Scientist: The target is an endonuclease from Bacteria candidate phyla: MYYVYILRSGSNNKYYIGYTSDLNQRIKSHNSGRNKSTKVGIPWKVVHNEQFEDKKSAWLREKQIKDYKGGEAFKKLINGGVA

The starting nanobody, numbered sequentially along its chain, is: EVQLLESGGGLVQAGDSLRLSCAASGRTSSINIMGWFRQAPGKEREFVAAILSGGGITYYADSVKGRFTISRDNAKNTVYLQMNSLKPEDTAIYYCAAAREYDPDKVDKPEDYDYWGQGTQVTVSS

Computed backbone of the complex, before any changes:
């Protein structure tokens, strides 16, 4: 199983998009300061996740969400479908 | 705003089973985790179980692991707690809770949940 996830920073309100095969461990890693790109935004909370059976589907979905560039489609995802 | 309504509580004997339901209404598509807490008289509210809205990932307190199962019906916006092999120590008011965001390491913290139900009483006699 693979997960595409969106995090929101509690310290700077920025978002981070990624994918992983182990959601719990990956979020723990972000919040422990071991990932340089997310260290300044600790603490992070999950605001959206999607489950996939294979890695390619998760990677394509992650890319799609990043391509929203924080626009209306992105806002719809993190607001539960309300734009 | 989200509203949570628990049902299925009651009086049972040790060894019995019960299934609790929590129906969510309102802006439910903003919810990313739902779970159950319980509170016995004179004790603090304690974590029981939680499930992510997408399904597939569940969390359990050690005291209920192997006996309780949390599940979700996304079409009905309803979360279930199947409680098997009930013990007198399981006697408590059971509360449904939900949150718009979560940290996997803090799913057991009541202060991290945004919405709460009214509670349903479960009493297990010996």

Colleague: All structures and binding changes here are computed predictions, not measurements.

Scientist: The first round makes G54H in the nanobody's CDR2 and R100Y in CDR3. What happens?

Colleague: Predicted binding is greatly reduced. Gly54 originally grazes the target's Gln51, and Arg100 its Val46 and Val47. The variant has no reliable placement, so the cause is unclear.

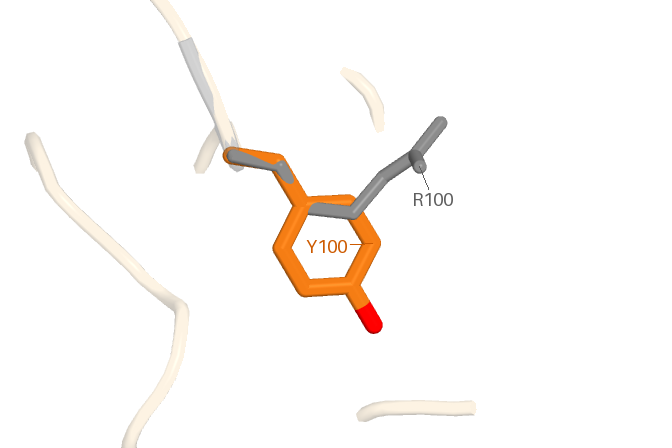
R100Y, with no target residue near enough to draw; close-ups show old side chains gray, new ones orange and target residues blue. The close-ups each come from a single predicted structure, whose polar contacts are dashed; some don't hold up in repeat predictions, and the text doesn't count them.

Scientist: How about Y102H, D103H and D112E, all in CDR3?

Colleague: They are expected to hurt badly, and no dependable pose emerges. Tyr102 normally pairs backbones with the target's Val46, packs against it and hydrogen-bonds to Asn49. Asp103 touches only lightly, while Asp112 forms a salt bridge with target Lys45. Histidine may replace tyrosine's packing poorly.

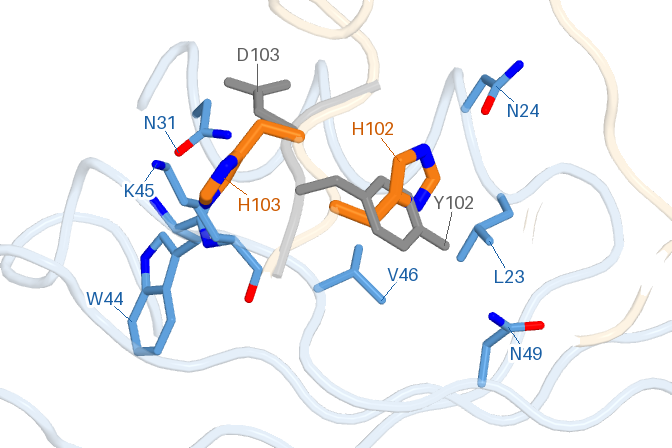
Y102H and D103H overlaid on the earlier pose, near target Lys45, Val46 and Asn49.

Scientist: And I57V and Y59G in CDR2, with P104M?

Colleague: Predicted binding drops steeply, leaving the placement uncertain. In the starting design, Ile57 rests on the target's Tyr3 and Leu23, Tyr59 packs and hydrogen-bonds with Asn24, and Pro104 lies against Asn24 and Ile27. Smaller side chains and a looser loop could weaken that grip on the helix.

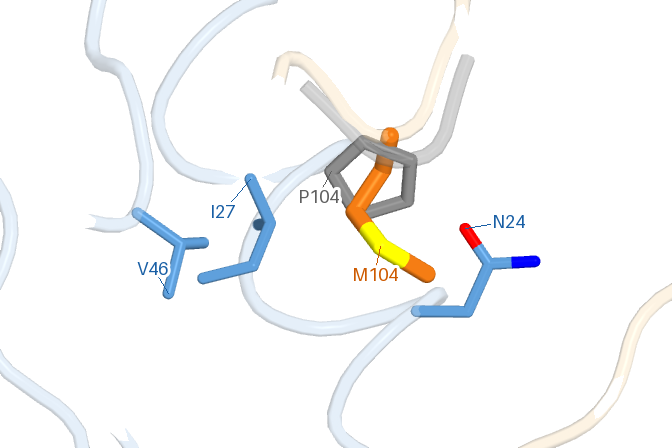
P104M beside target Asn24, Ile27 and Val46.

Scientist: What do S29E and N32F do in CDR1?

Colleague: They greatly reduce predicted binding, with no trustworthy pose. Ser29 and Asn32 ordinarily hydrogen-bond to the target backbone at Gly80 and Val47, respectively. Phenylalanine's side chain cannot make such a bond, and glutamate's normally cannot donate one.

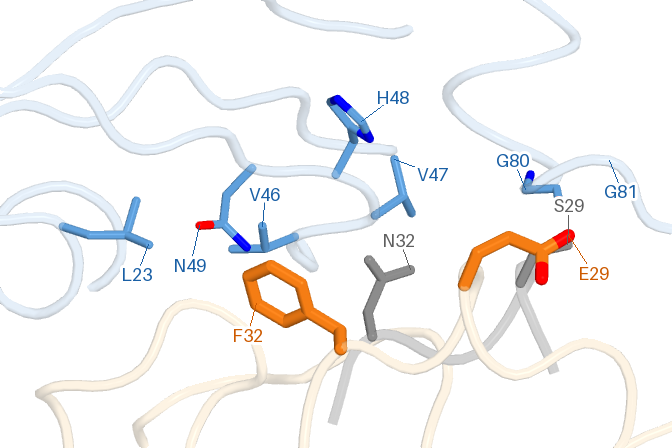
N32F and S29E with target Val47 and Gly80.

Scientist: Next come G56S in CDR2 and D105G in CDR3.

Colleague: Predicted binding is improved, making this the running best. Gly56 only brushes the target's Gln51, whereas Ser56 hydrogen-bonds to it through backbone and side chain. Gly105 gives up aspartate's faint contact with target Lys28. The binder's Gly54 also gains backbone pairing with Gln51, and Pro104 reaches target Val46. The new bonds plausibly help, though neither edit is tested alone.

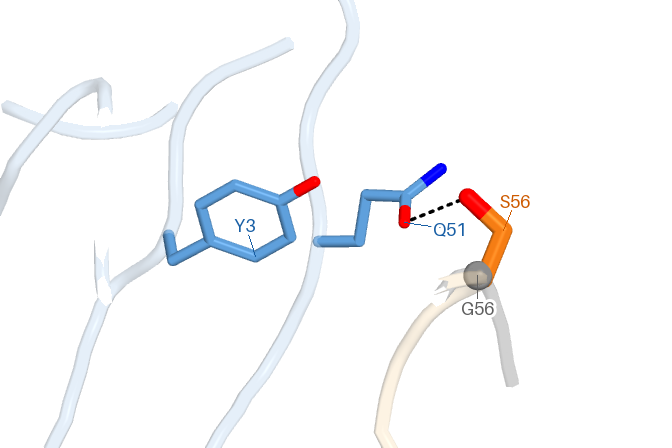
G56S beside target Tyr3 and Gln51.

Scientist: On that design, what about G54E and D103L?

Colleague: Expect them to hurt considerably. Glu54 packs against the target's Asn49 but lacks glycine's backbone bond to Gln51. Leu103, like the aspartate, only skims the surface around target Asn31 and Lys45. Losing a negative charge near that lysine might contribute.

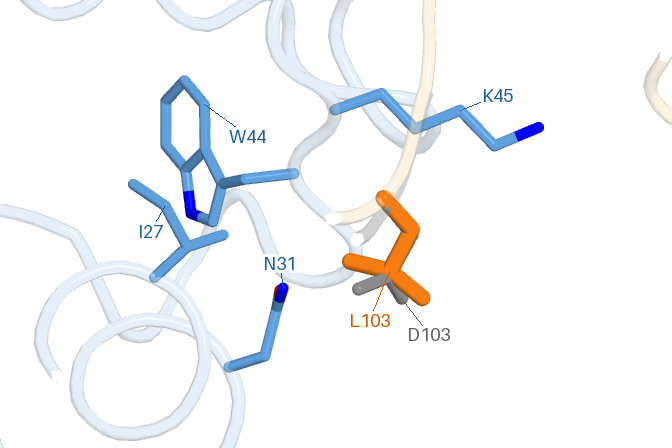
D103L near target Ile27, Asn31, Trp44 and Lys45.

Scientist: What follows from L52I in CDR2, plus D112E and D114N in CDR3?

Colleague: They are expected to help, and all join the running best. Asp112 by now hardly reaches the target's Lys45, and the longer glutamate restores the salt bridge. Ile52 keeps leucine's light touch on target Leu23 and Asn49, position 114 still has no steady contact, and Tyr102 loses its bond to Asn49. The bridge is a plausible explanation, and D112E's earlier appearance may have been masked by the histidines.

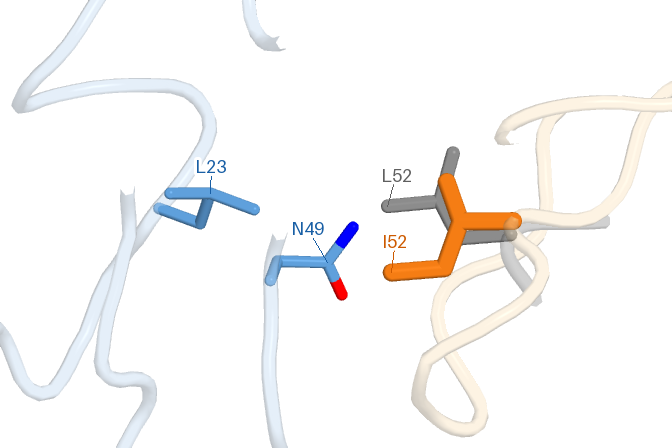
L52I beside target Leu23 and Asn49.

Scientist: Suppose I52L and S56G restore those original residues?

Colleague: Predicted binding falls sharply. Leu52 makes the same faint contacts as isoleucine. Gly56 retains a backbone bond to the target's Gln51 but loses the side-chain bond, suggesting that serine's hydroxyl matters, although position 52 could share responsibility.

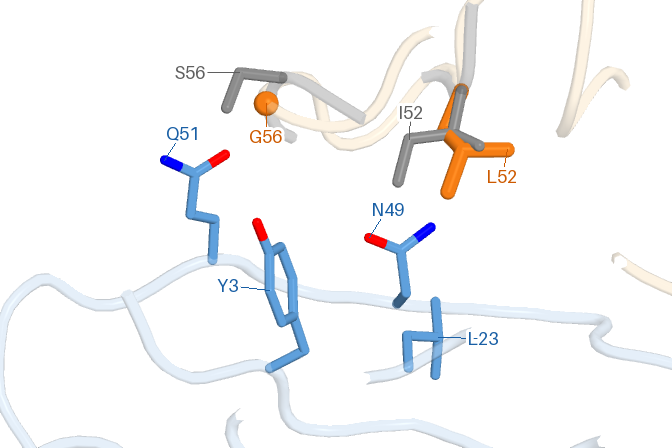
S56G and I52L with target Tyr3, Leu23, Asn49 and Gln51.

Scientist: How does G54Y fare alongside E111S in CDR3?

Colleague: The pair improves predicted binding and becomes the running best. Tyr54 trades the backbone bond with target Gln51 for glancing contact with Asn49 and Gln51. Neither residue at 111 steadily touches the target. These contacts don't explain the gain, but they show that position 54's bond is dispensable here.

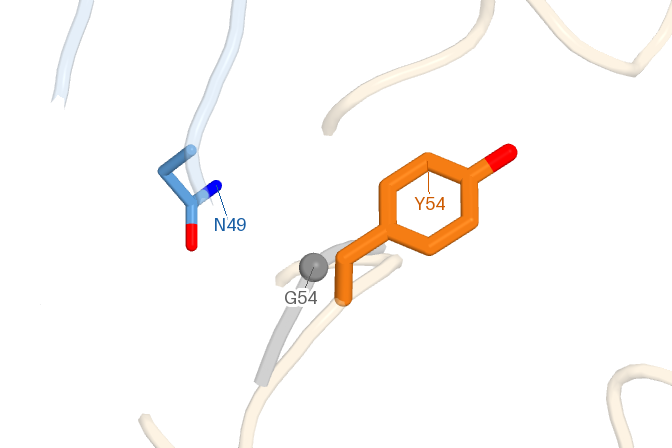
G54Y beside target Asn49.

Scientist: Then S30P in CDR1, with I52A?

Colleague: Predicted binding is much reduced. Pro30 packs on the target's Asn79, which serine only grazes, and Asn32 and Tyr54 gain packing on target Val47 and Asn49. However, Ser29 stops packing on target Gly80, and Ala52 loses isoleucine's light contacts. Proline may distort the loop, or alanine may leave a gap.

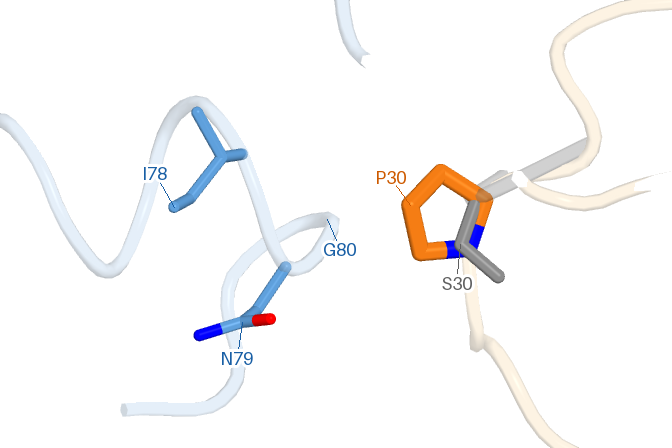
S30P near target Ile78, Asn79 and Gly80.

Scientist: What about I33L in CDR1, together with I52L and D103Y?

Colleague: That combination is expected to hurt substantially. Position 33 stays out of steady contact, and 52 remains marginal. Tyr103 turns aspartate's light touch into packing on the target's Pro43, Trp44 and Lys45, but Glu112's salt bridge disappears. The ring may interfere with that charge pairing.

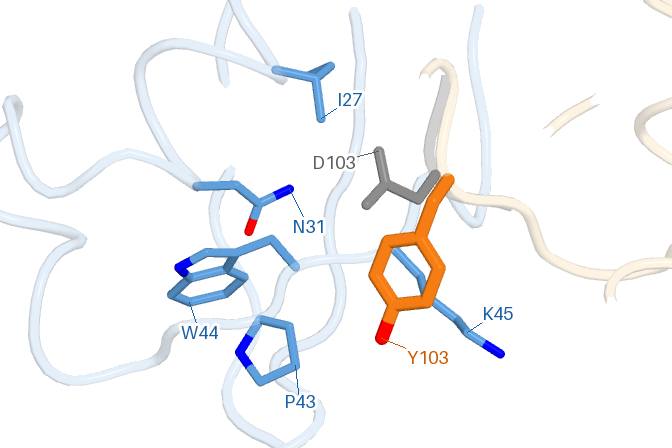
D103Y with target Pro43, Trp44 and Lys45.

Scientist: And Y102V with P104I?

Colleague: Predicted binding plunges, and the pose is unresolved. In the running best, both positions pack on the target's Val46, with Pro104 also covering Asn24 and Ile27. The replacements are hydrophobic, so ring shape or proline's rigidity may be what is missing.

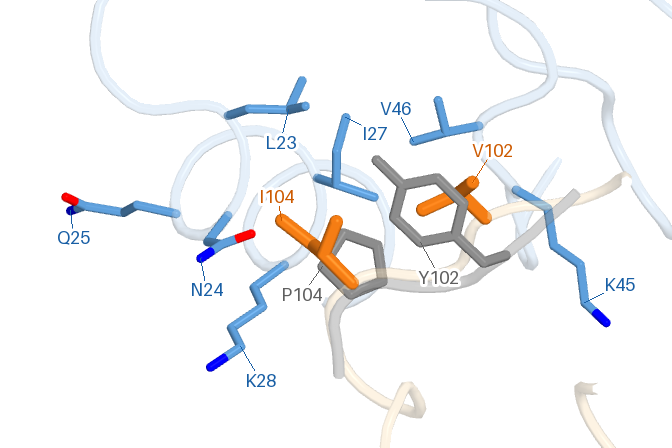
P104I and Y102V overlaid on the earlier pose, near target Asn24, Ile27 and Val46.

Scientist: What if the side chains shrink, with S29G and I52V?

Colleague: A large reduction in predicted binding follows. Gly29 loses serine's hydrogen bond and packing at target Gly80, while Val52 only brushes Asn49, no longer reaching Tyr3. Asn32 gains packing on target Val47, apparently too little to compensate.

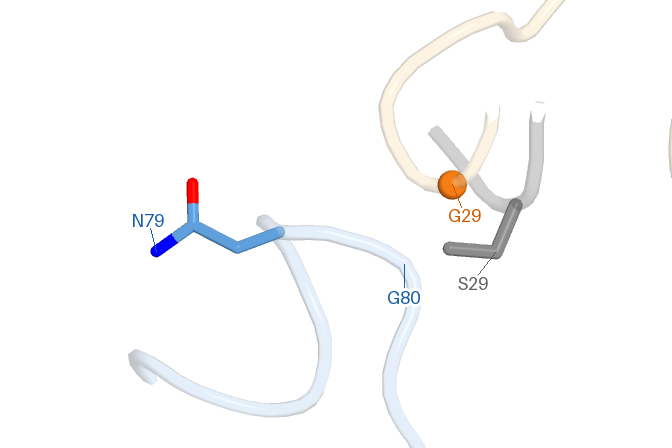
S29G beside target Asn79 and Gly80.

Scientist: How do N32E and Y59I do?

Colleague: They are expected to hurt severely, and no convincing pose remains. Glutamate lacks the amide donor that Asn32 can offer the target's Val47 backbone. Isoleucine lacks the ring and hydroxyl that Tyr59 presents to target Asn24. Either loss could matter.

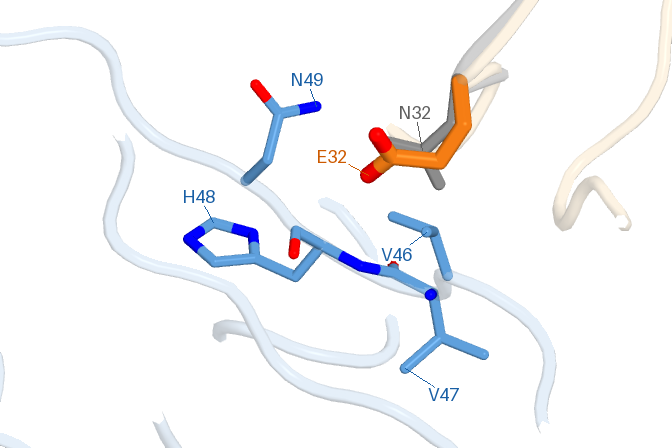
N32E overlaid on the earlier pose, beside target Val46, Val47, His48 and Asn49.

Scientist: What comes of I57N and Y59D?

Colleague: Predicted binding is strongly reduced. Asn57 hydrogen-bonds to the target's Tyr3 but gives up packing on Tyr3 and Leu23. Asp59 loses hold of target Asn24, and Ser29 loses its Gly80 packing. A new polar bond seems a poor exchange for that coverage.

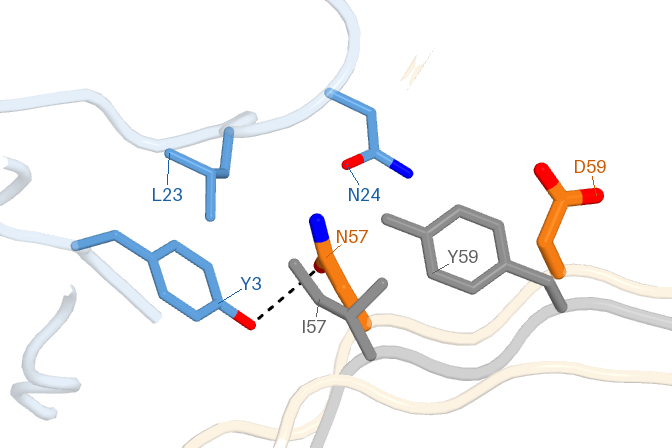
I57N and Y59D with target Tyr3, Leu23 and Asn24.

Scientist: And N32S with Y102V?

Colleague: Again predicted binding is far lower, with no reliable placement. The original residues hold neighboring target backbone positions, Val47 and Val46. Serine may be too short to take over asparagine's bond, and valine offers less packing surface than tyrosine.

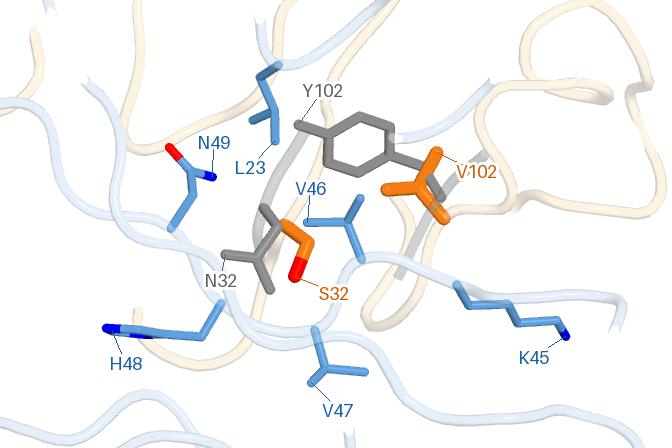
Y102V and N32S near target Val46, Val47 and Asn49.

Scientist: Which design comes out best overall?

Colleague: The one from round nine, carrying L52I, G54Y, G56S, D105G, E111S, D112E and D114N. It has a confidently modelled interface and greatly improved predicted binding over the start.

Its sequence is: EVQLLESGGGLVQAGDSLRLSCAASGRTSSINIMGWFRQAPGKEREFVAAIISYGSITYYADSVKGRFTISRDNAKNTVYLQMNSLKPEDTAIYYCAAAREYDPGKVDKPSEYNYWGQGTQVTVSS

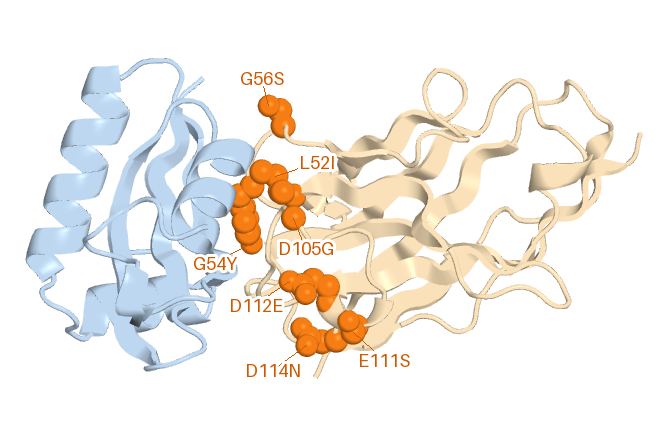
The final complex, target pale blue and nanobody pale orange, with changed side chains as orange spheres.

Scientist: So what does this target want from a binder?

Colleague: The predictions favor hydrogen bonds along its exposed strands: aromatic Tyr102 pairing backbones with target Val46, the Asn32 amide at Val47, and small, polar Ser56 at Gln51. Ser29 similarly holds the target's Gly80 loop. Hydrophobic Ile57 covers target Tyr3 and Leu23, while Tyr59 and rigid Pro104 fit the helix around Asn24 and Ile27. Acidic Glu101 and Glu112 meet target Arg8 and Lys45.

They also favor keeping Ile52 and Asp103 despite their faint contacts. Avoid shrinking the packing residues, stripping hydrogen-bond donors or adding bulk at the salt bridge's expense. Since every round combines edits, these individual preferences remain inferences.